Fitting a minibinder to the loops of a PNKP phosphatase domain

How does a helical protein grip a surface made mostly of loops, where aromatic rings lie near charged side chains and exposed backbone? Rings favor cover, while polar groups need partners to replace the water they lose. That is the problem posed by this site on a Cytophagia protein containing a polynucleotide kinase (PNKP) phosphatase domain. All structures and binding outcomes here are computational estimates, and none has been measured.

The target: MNESETVRRASFTVVQNEALPRCVLVDIDGTVAQMQGRYPFDWHRVGEDLPKWPVVRTVKALKNAGYKIIFFSGRDEICRADSMAWLCNYFEWRTADFQLFMRPVQDQRKDSDVKLDLFNQHVYDQYFVELVIDDRQQVVDMWRRKLGLTCLQVDYGDF

The starting binder, 89 residues long: DELGKLMNKQVKLQMEAREAVKNNAEKVKELIKAMKDLIKEYKRLKKDVEKAGGDDAEDKIEQIEWNIEFLEKYIEWLKKNYEKLKAAQ

The binder's first helix meets target Q108 and F41. Its third helix runs from target K110, past R136, to the aromatic loop of Y39, P40 and F41. Each candidate is built from and compared with the reference, the best design so far. Edits always refer to the binder.

The first candidate combines V11G, R18Q, K73M and E76L, and is predicted to boost binding. Where K73 met only target P40, M73 lies against Y39, P40 and F41, plausibly a good use of a flexible, nonpolar chain. Q18 keeps the hydrogen bond to the target's F41 backbone and adds contact with W43. G11 and L76 only graze the target, while binder Q10 and Q14 now engage target Q108. The four edits share the credit and become part of the reference.

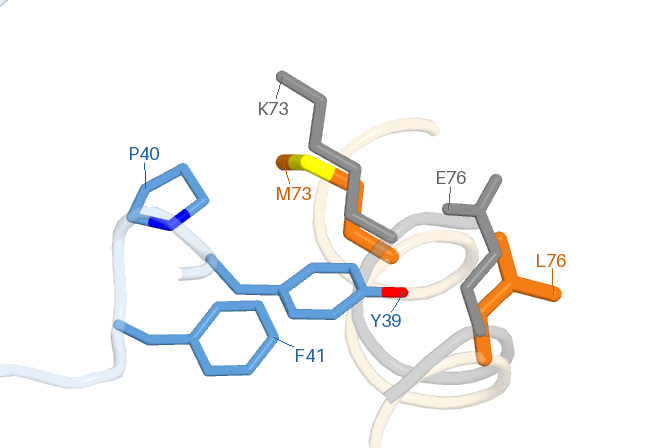
K73M and E76L beside target Y39, P40 and F41, with old side chains gray, new ones orange and target residues blue. The close-ups each come from a single predicted structure, whose polar contacts are dashed; the description keeps to bonds found in a majority of the models.

With M73I and Y74F, the binder is less likely to bind, by the model. Branched isoleucine retains target Y39 and F41 but loses P40, and binder Q18 slips off target W43. F74 meets target F41 just as the tyrosine did, so methionine's reach may be what is missed. The reference stands.

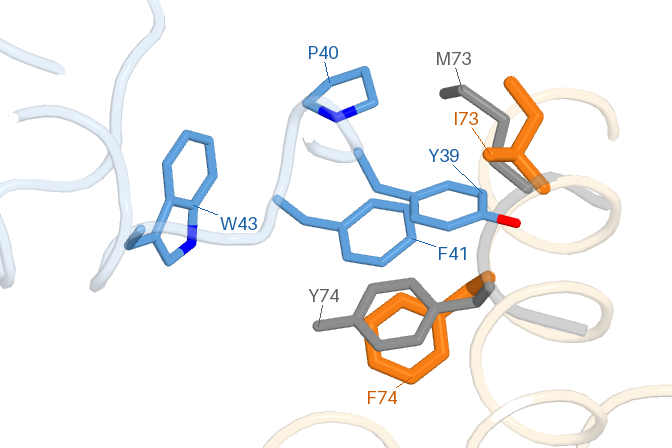
M73I and Y74F with target Y39, P40, F41 and W43.

Q18Y with Q63F is predicted to diminish binding sharply. The model cannot place this binder with confidence, so there are no new contacts to read. Both glutamines hydrogen-bond to target backbone in the reference, Q18 at F41 and Q63 at Q108 and K110. Phenylalanine's side chain cannot do that, a possible reason this pair fails to advance.

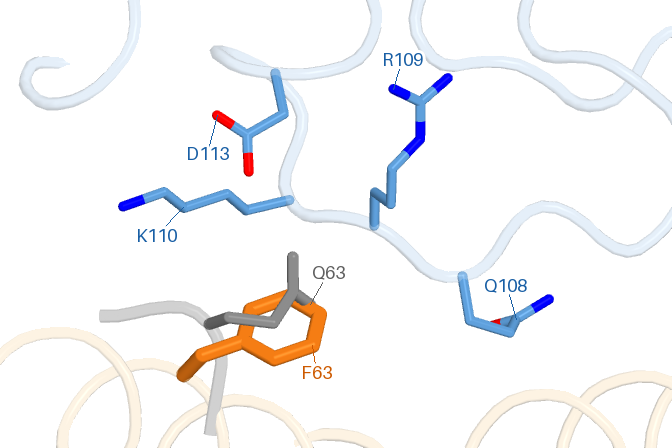
Q63F with target Q108, R109, K110 and D113.

E69R and K80Q leave predicted binding about where it was. Neither original residue has a steady contact in the reference. R69 brings a positive charge near target R136, with no evident net cost, and Q80 just brushes target Y39. Neither edit is kept.

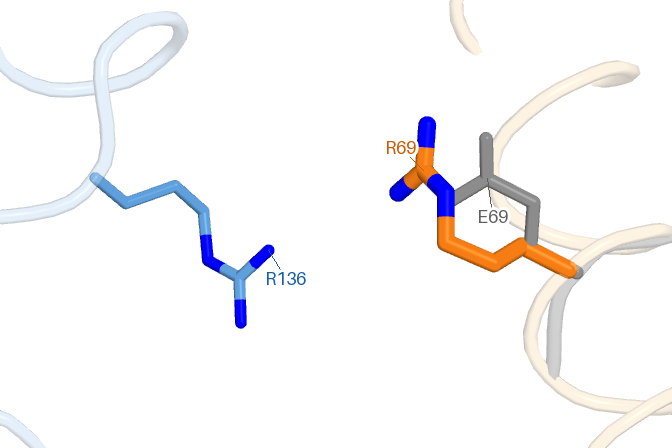
E69R with target R136.

The model finds the next candidate, E62V with N67T, much less likely to bind. Binder E62 had rested against target K110, and N67 had grazed Q108. Neither replacement finds a lasting partner, and the binder sits in a different pose. Valine lacks glutamate's length and charge, both natural matches for a lysine, though either edit could be responsible. Both are dropped.

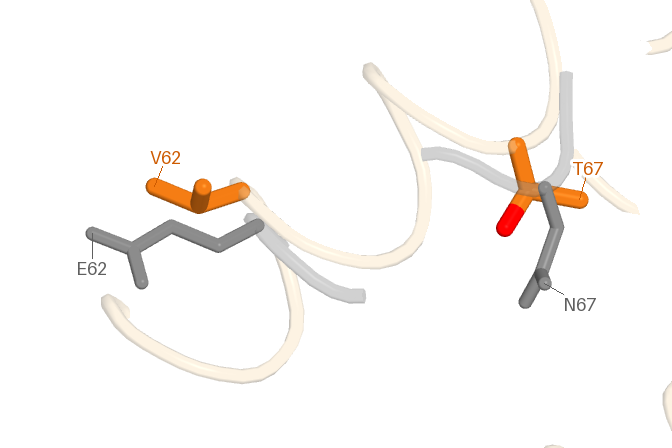
E62V and N67T, with the old binder laid onto the new pose and no target residue close enough to draw.

M7I and D59P together diminish predicted binding. In the first helix, I7 keeps target Q108 but loses methionine's contact with R109. In the third, P59 gives up the salt bridge to target K110. Removing the aspartate also removes a like charge near target D113, but that relief apparently does not cover the losses, and the reference is unchanged.

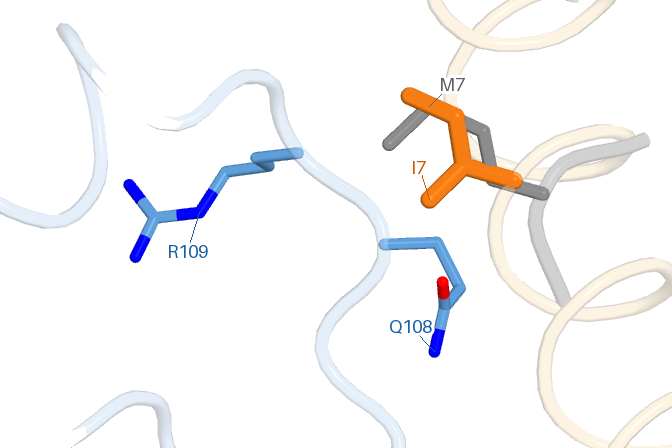
M7I with target Q108 and R109.

A candidate carrying Q63I, F70L, M73E and K80Y is far less likely to bind, by the model. I63 loses the hydrogen bonds to target backbone, and the pose shifts. L70 moves from target F41 to Q108, E73 keeps only F41, and Y80 skims Y39. Binder D59 also loses its salt bridge. The set is discarded, with no single edit isolated as the cause.

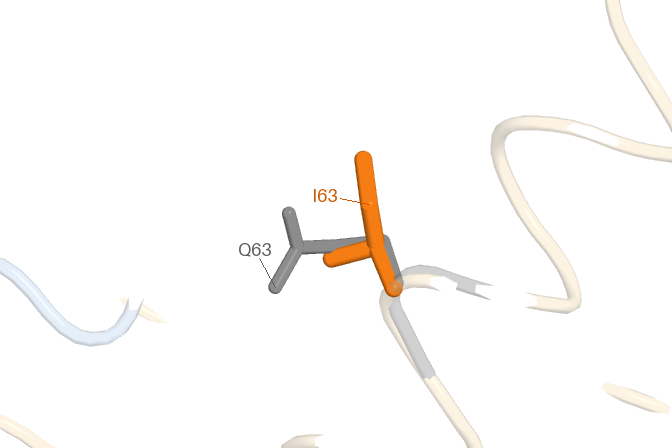
Q63I, with the old binder laid onto the new pose and no target residue near enough to show.

Pairing D59W with Q63Y is predicted to diminish binding. The salt bridge to target K110 and the backbone hydrogen bonds at Q108 and K110 disappear. In the altered pose, neither ring makes steady contact, which suggests that bulk is a poor substitute for matched polar groups here. The pair is set aside.

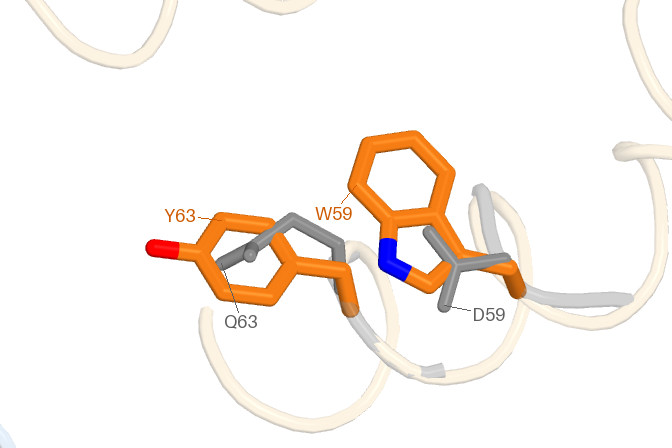
Q63Y and D59W, with the old binder laid onto the new pose and no target residue within drawing range.

For D59N with E62Y, predicted binding falls steeply. No reliable pose emerges, so the explanation rests on the old contacts. Both acidic residues sat against target K110, and even the similarly shaped asparagine cannot form a salt bridge. Losing both charges may be the problem, and the reference keeps them.

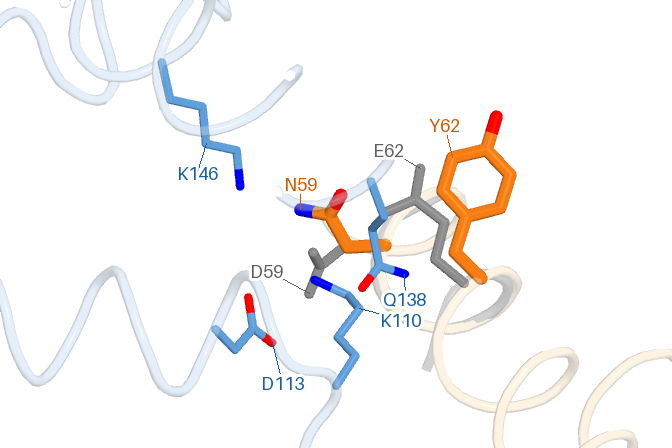
D59N and E62Y laid onto the earlier design's pose, with target K110, D113, Q138 and K146.

Q14E and Y74H make the binder neither more nor less likely to bind, by the model. E14 still hydrogen-bonds to target Q108, and H74 still offers a ring to target F41. Elsewhere, binder E69 gains a salt bridge to target R136 while Q18 loses W43. The swaps seem tolerated but are not carried forward.

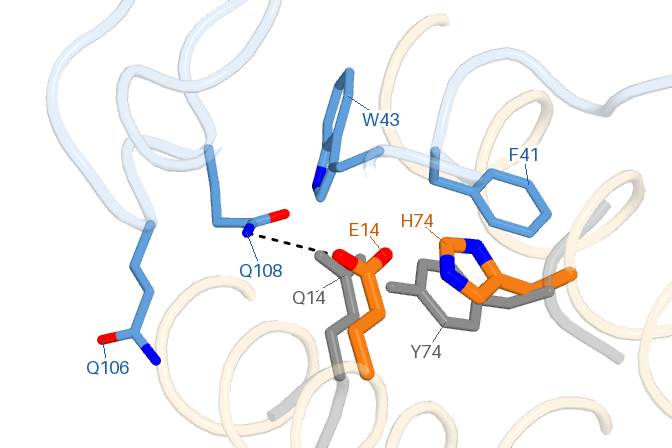
Y74H and Q14E with target F41, W43, Q106 and Q108.

Combining G11H, Q14E, E62Q and M73I brings a large drop in predicted binding. H11 presses against target Q108, while binder Q10 loses its hold on that residue and E14 hardly reaches it, perhaps because histidine crowds the spot. Q62 still meets target K110, but without a charge, and I73 retains only P40 of the aromatic loop. None of these edits is adopted.

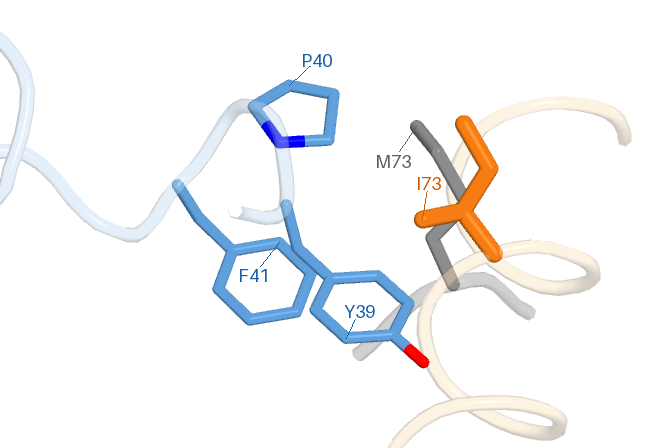
M73I with target Y39, P40 and F41.

Q10S with K80D is more likely to bind, by the model. D80 forms a hydrogen bond to target Y39, where lysine had no steady contact, and a carboxylate is a good acceptor for a tyrosine hydroxyl. Meanwhile, the shorter S10 gives up its hydrogen bond to target Q108, and binder M73 loses Y39. With contacts both gained and lost, the cause is uncertain. This candidate becomes the reference.

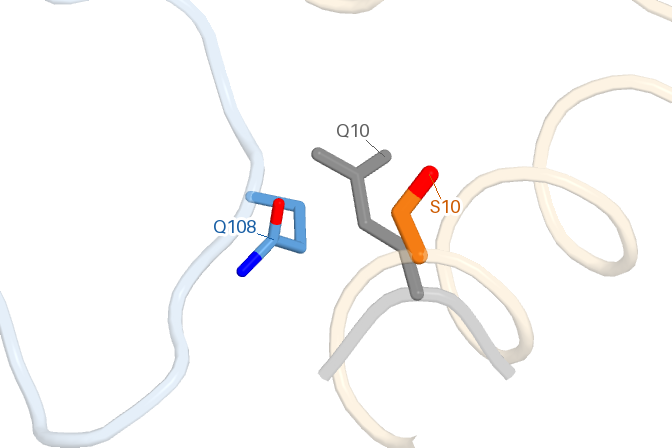
Q10S with target Q108.

F70Q and N81I are predicted to boost binding. Q70 lies against target F41 as phenylalanine did, and position 81 has no steady target contact before or after. Binder W77 and D80 trade their hydrogen bonds, to target D42 and Y39 respectively, for simple close contact. These changes do not explain the gain, but both edits join the reference.

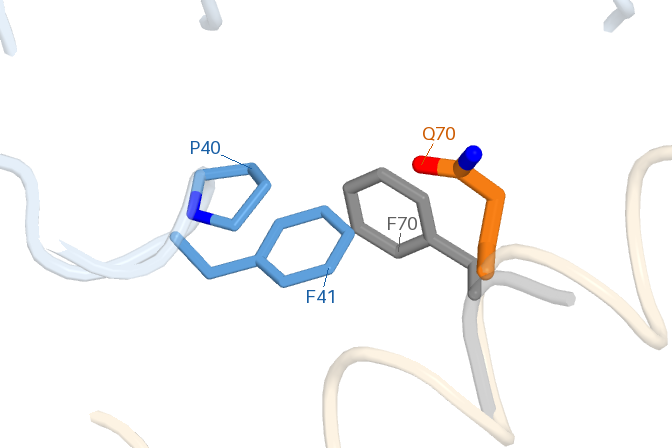
F70Q with target P40 and F41.

Q63P with D80I makes binding much less likely in the model, which finds no convincing placement for the binder. Proline removes the amide that bonded to the target's Q108 and K110 backbone, and it may also kink the third helix. I80 replaces an aspartate that rested on target Y39. The reference stays as it is.

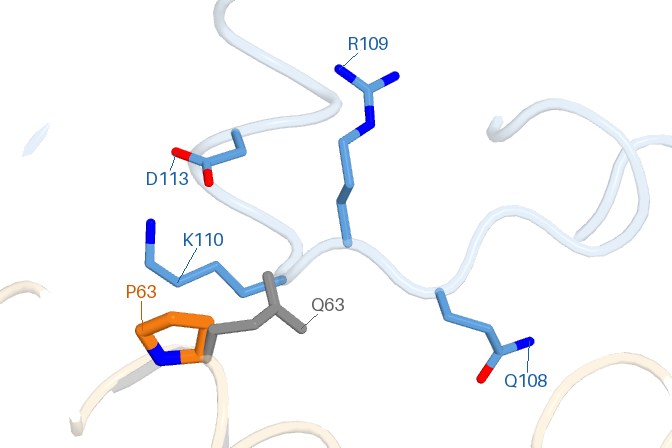
Q63P laid onto the earlier design's pose, with target Q108, R109, K110 and D113.

G11V and W66Y diminish predicted binding. V11 contacts target Q106 and Q108 but loses glycine's backbone hydrogen bond to Q106, hinting that a side chain prevents close approach. Y66 keeps target R109 and K110 and exchanges tryptophan's contact with R103 for a hydrogen bond. Binder M7 also loses target R109, and S10 loses Q108. Neither edit is retained.

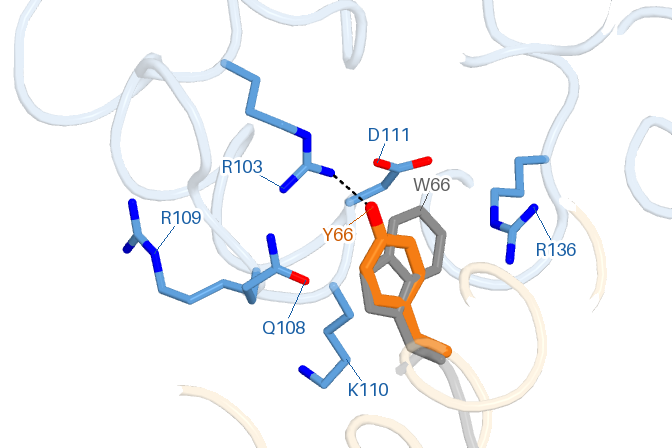
W66Y with target R103, Q108, R109, K110, D111 and R136.

The best design overall carries Q10S, V11G, R18Q, F70Q, K73M, E76L, K80D and N81I. By the model it is far more likely to bind than the start, and its interface is predicted with confidence.

Its sequence: DELGKLMNKSGKLQMEAQEAVKNNAEKVKELIKAMKDLIKEYKRLKKDVEKAGGDDAEDKIEQIEWNIEQLEMYILWLKDIYEKLKAAQ

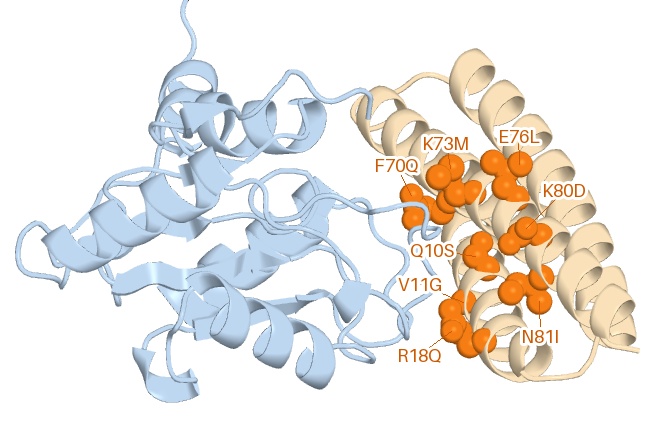
The whole final complex, with the target pale blue, the binder pale orange and side chains that differ from the start as orange spheres.

So what does this target want? Because the edits come in groups, the lessons are inferences. Along the target's Q108 to K110 stretch, the predictions favor glutamine at binder position 63 to bond with the backbone, supported by N67, with acidic D59 and E62 beside the lysine. Every candidate that replaces residue 59, 62 or 63 fares worse. Binder W66 lays a broad ring against target R103, R109 and K110, while E69 pairs with R136 but appears replaceable.

On the binder's first helix, the predictions favor small residues at 10 and 11, a long methionine at 7, and hydrogen-bonding side chains at 14 and 18 for target Q108 and the F41 backbone. Around target Y39 and F41, they favor cover from binder M73, L76, W77 and a ring at 74, flanked by polar Q70 and D80. The changes to avoid, by the model, are removing the acids near target K110, putting aromatic, aliphatic or proline residues at binder position 63, adding bulk at 11, and trading M73 for a branched or acidic side chain.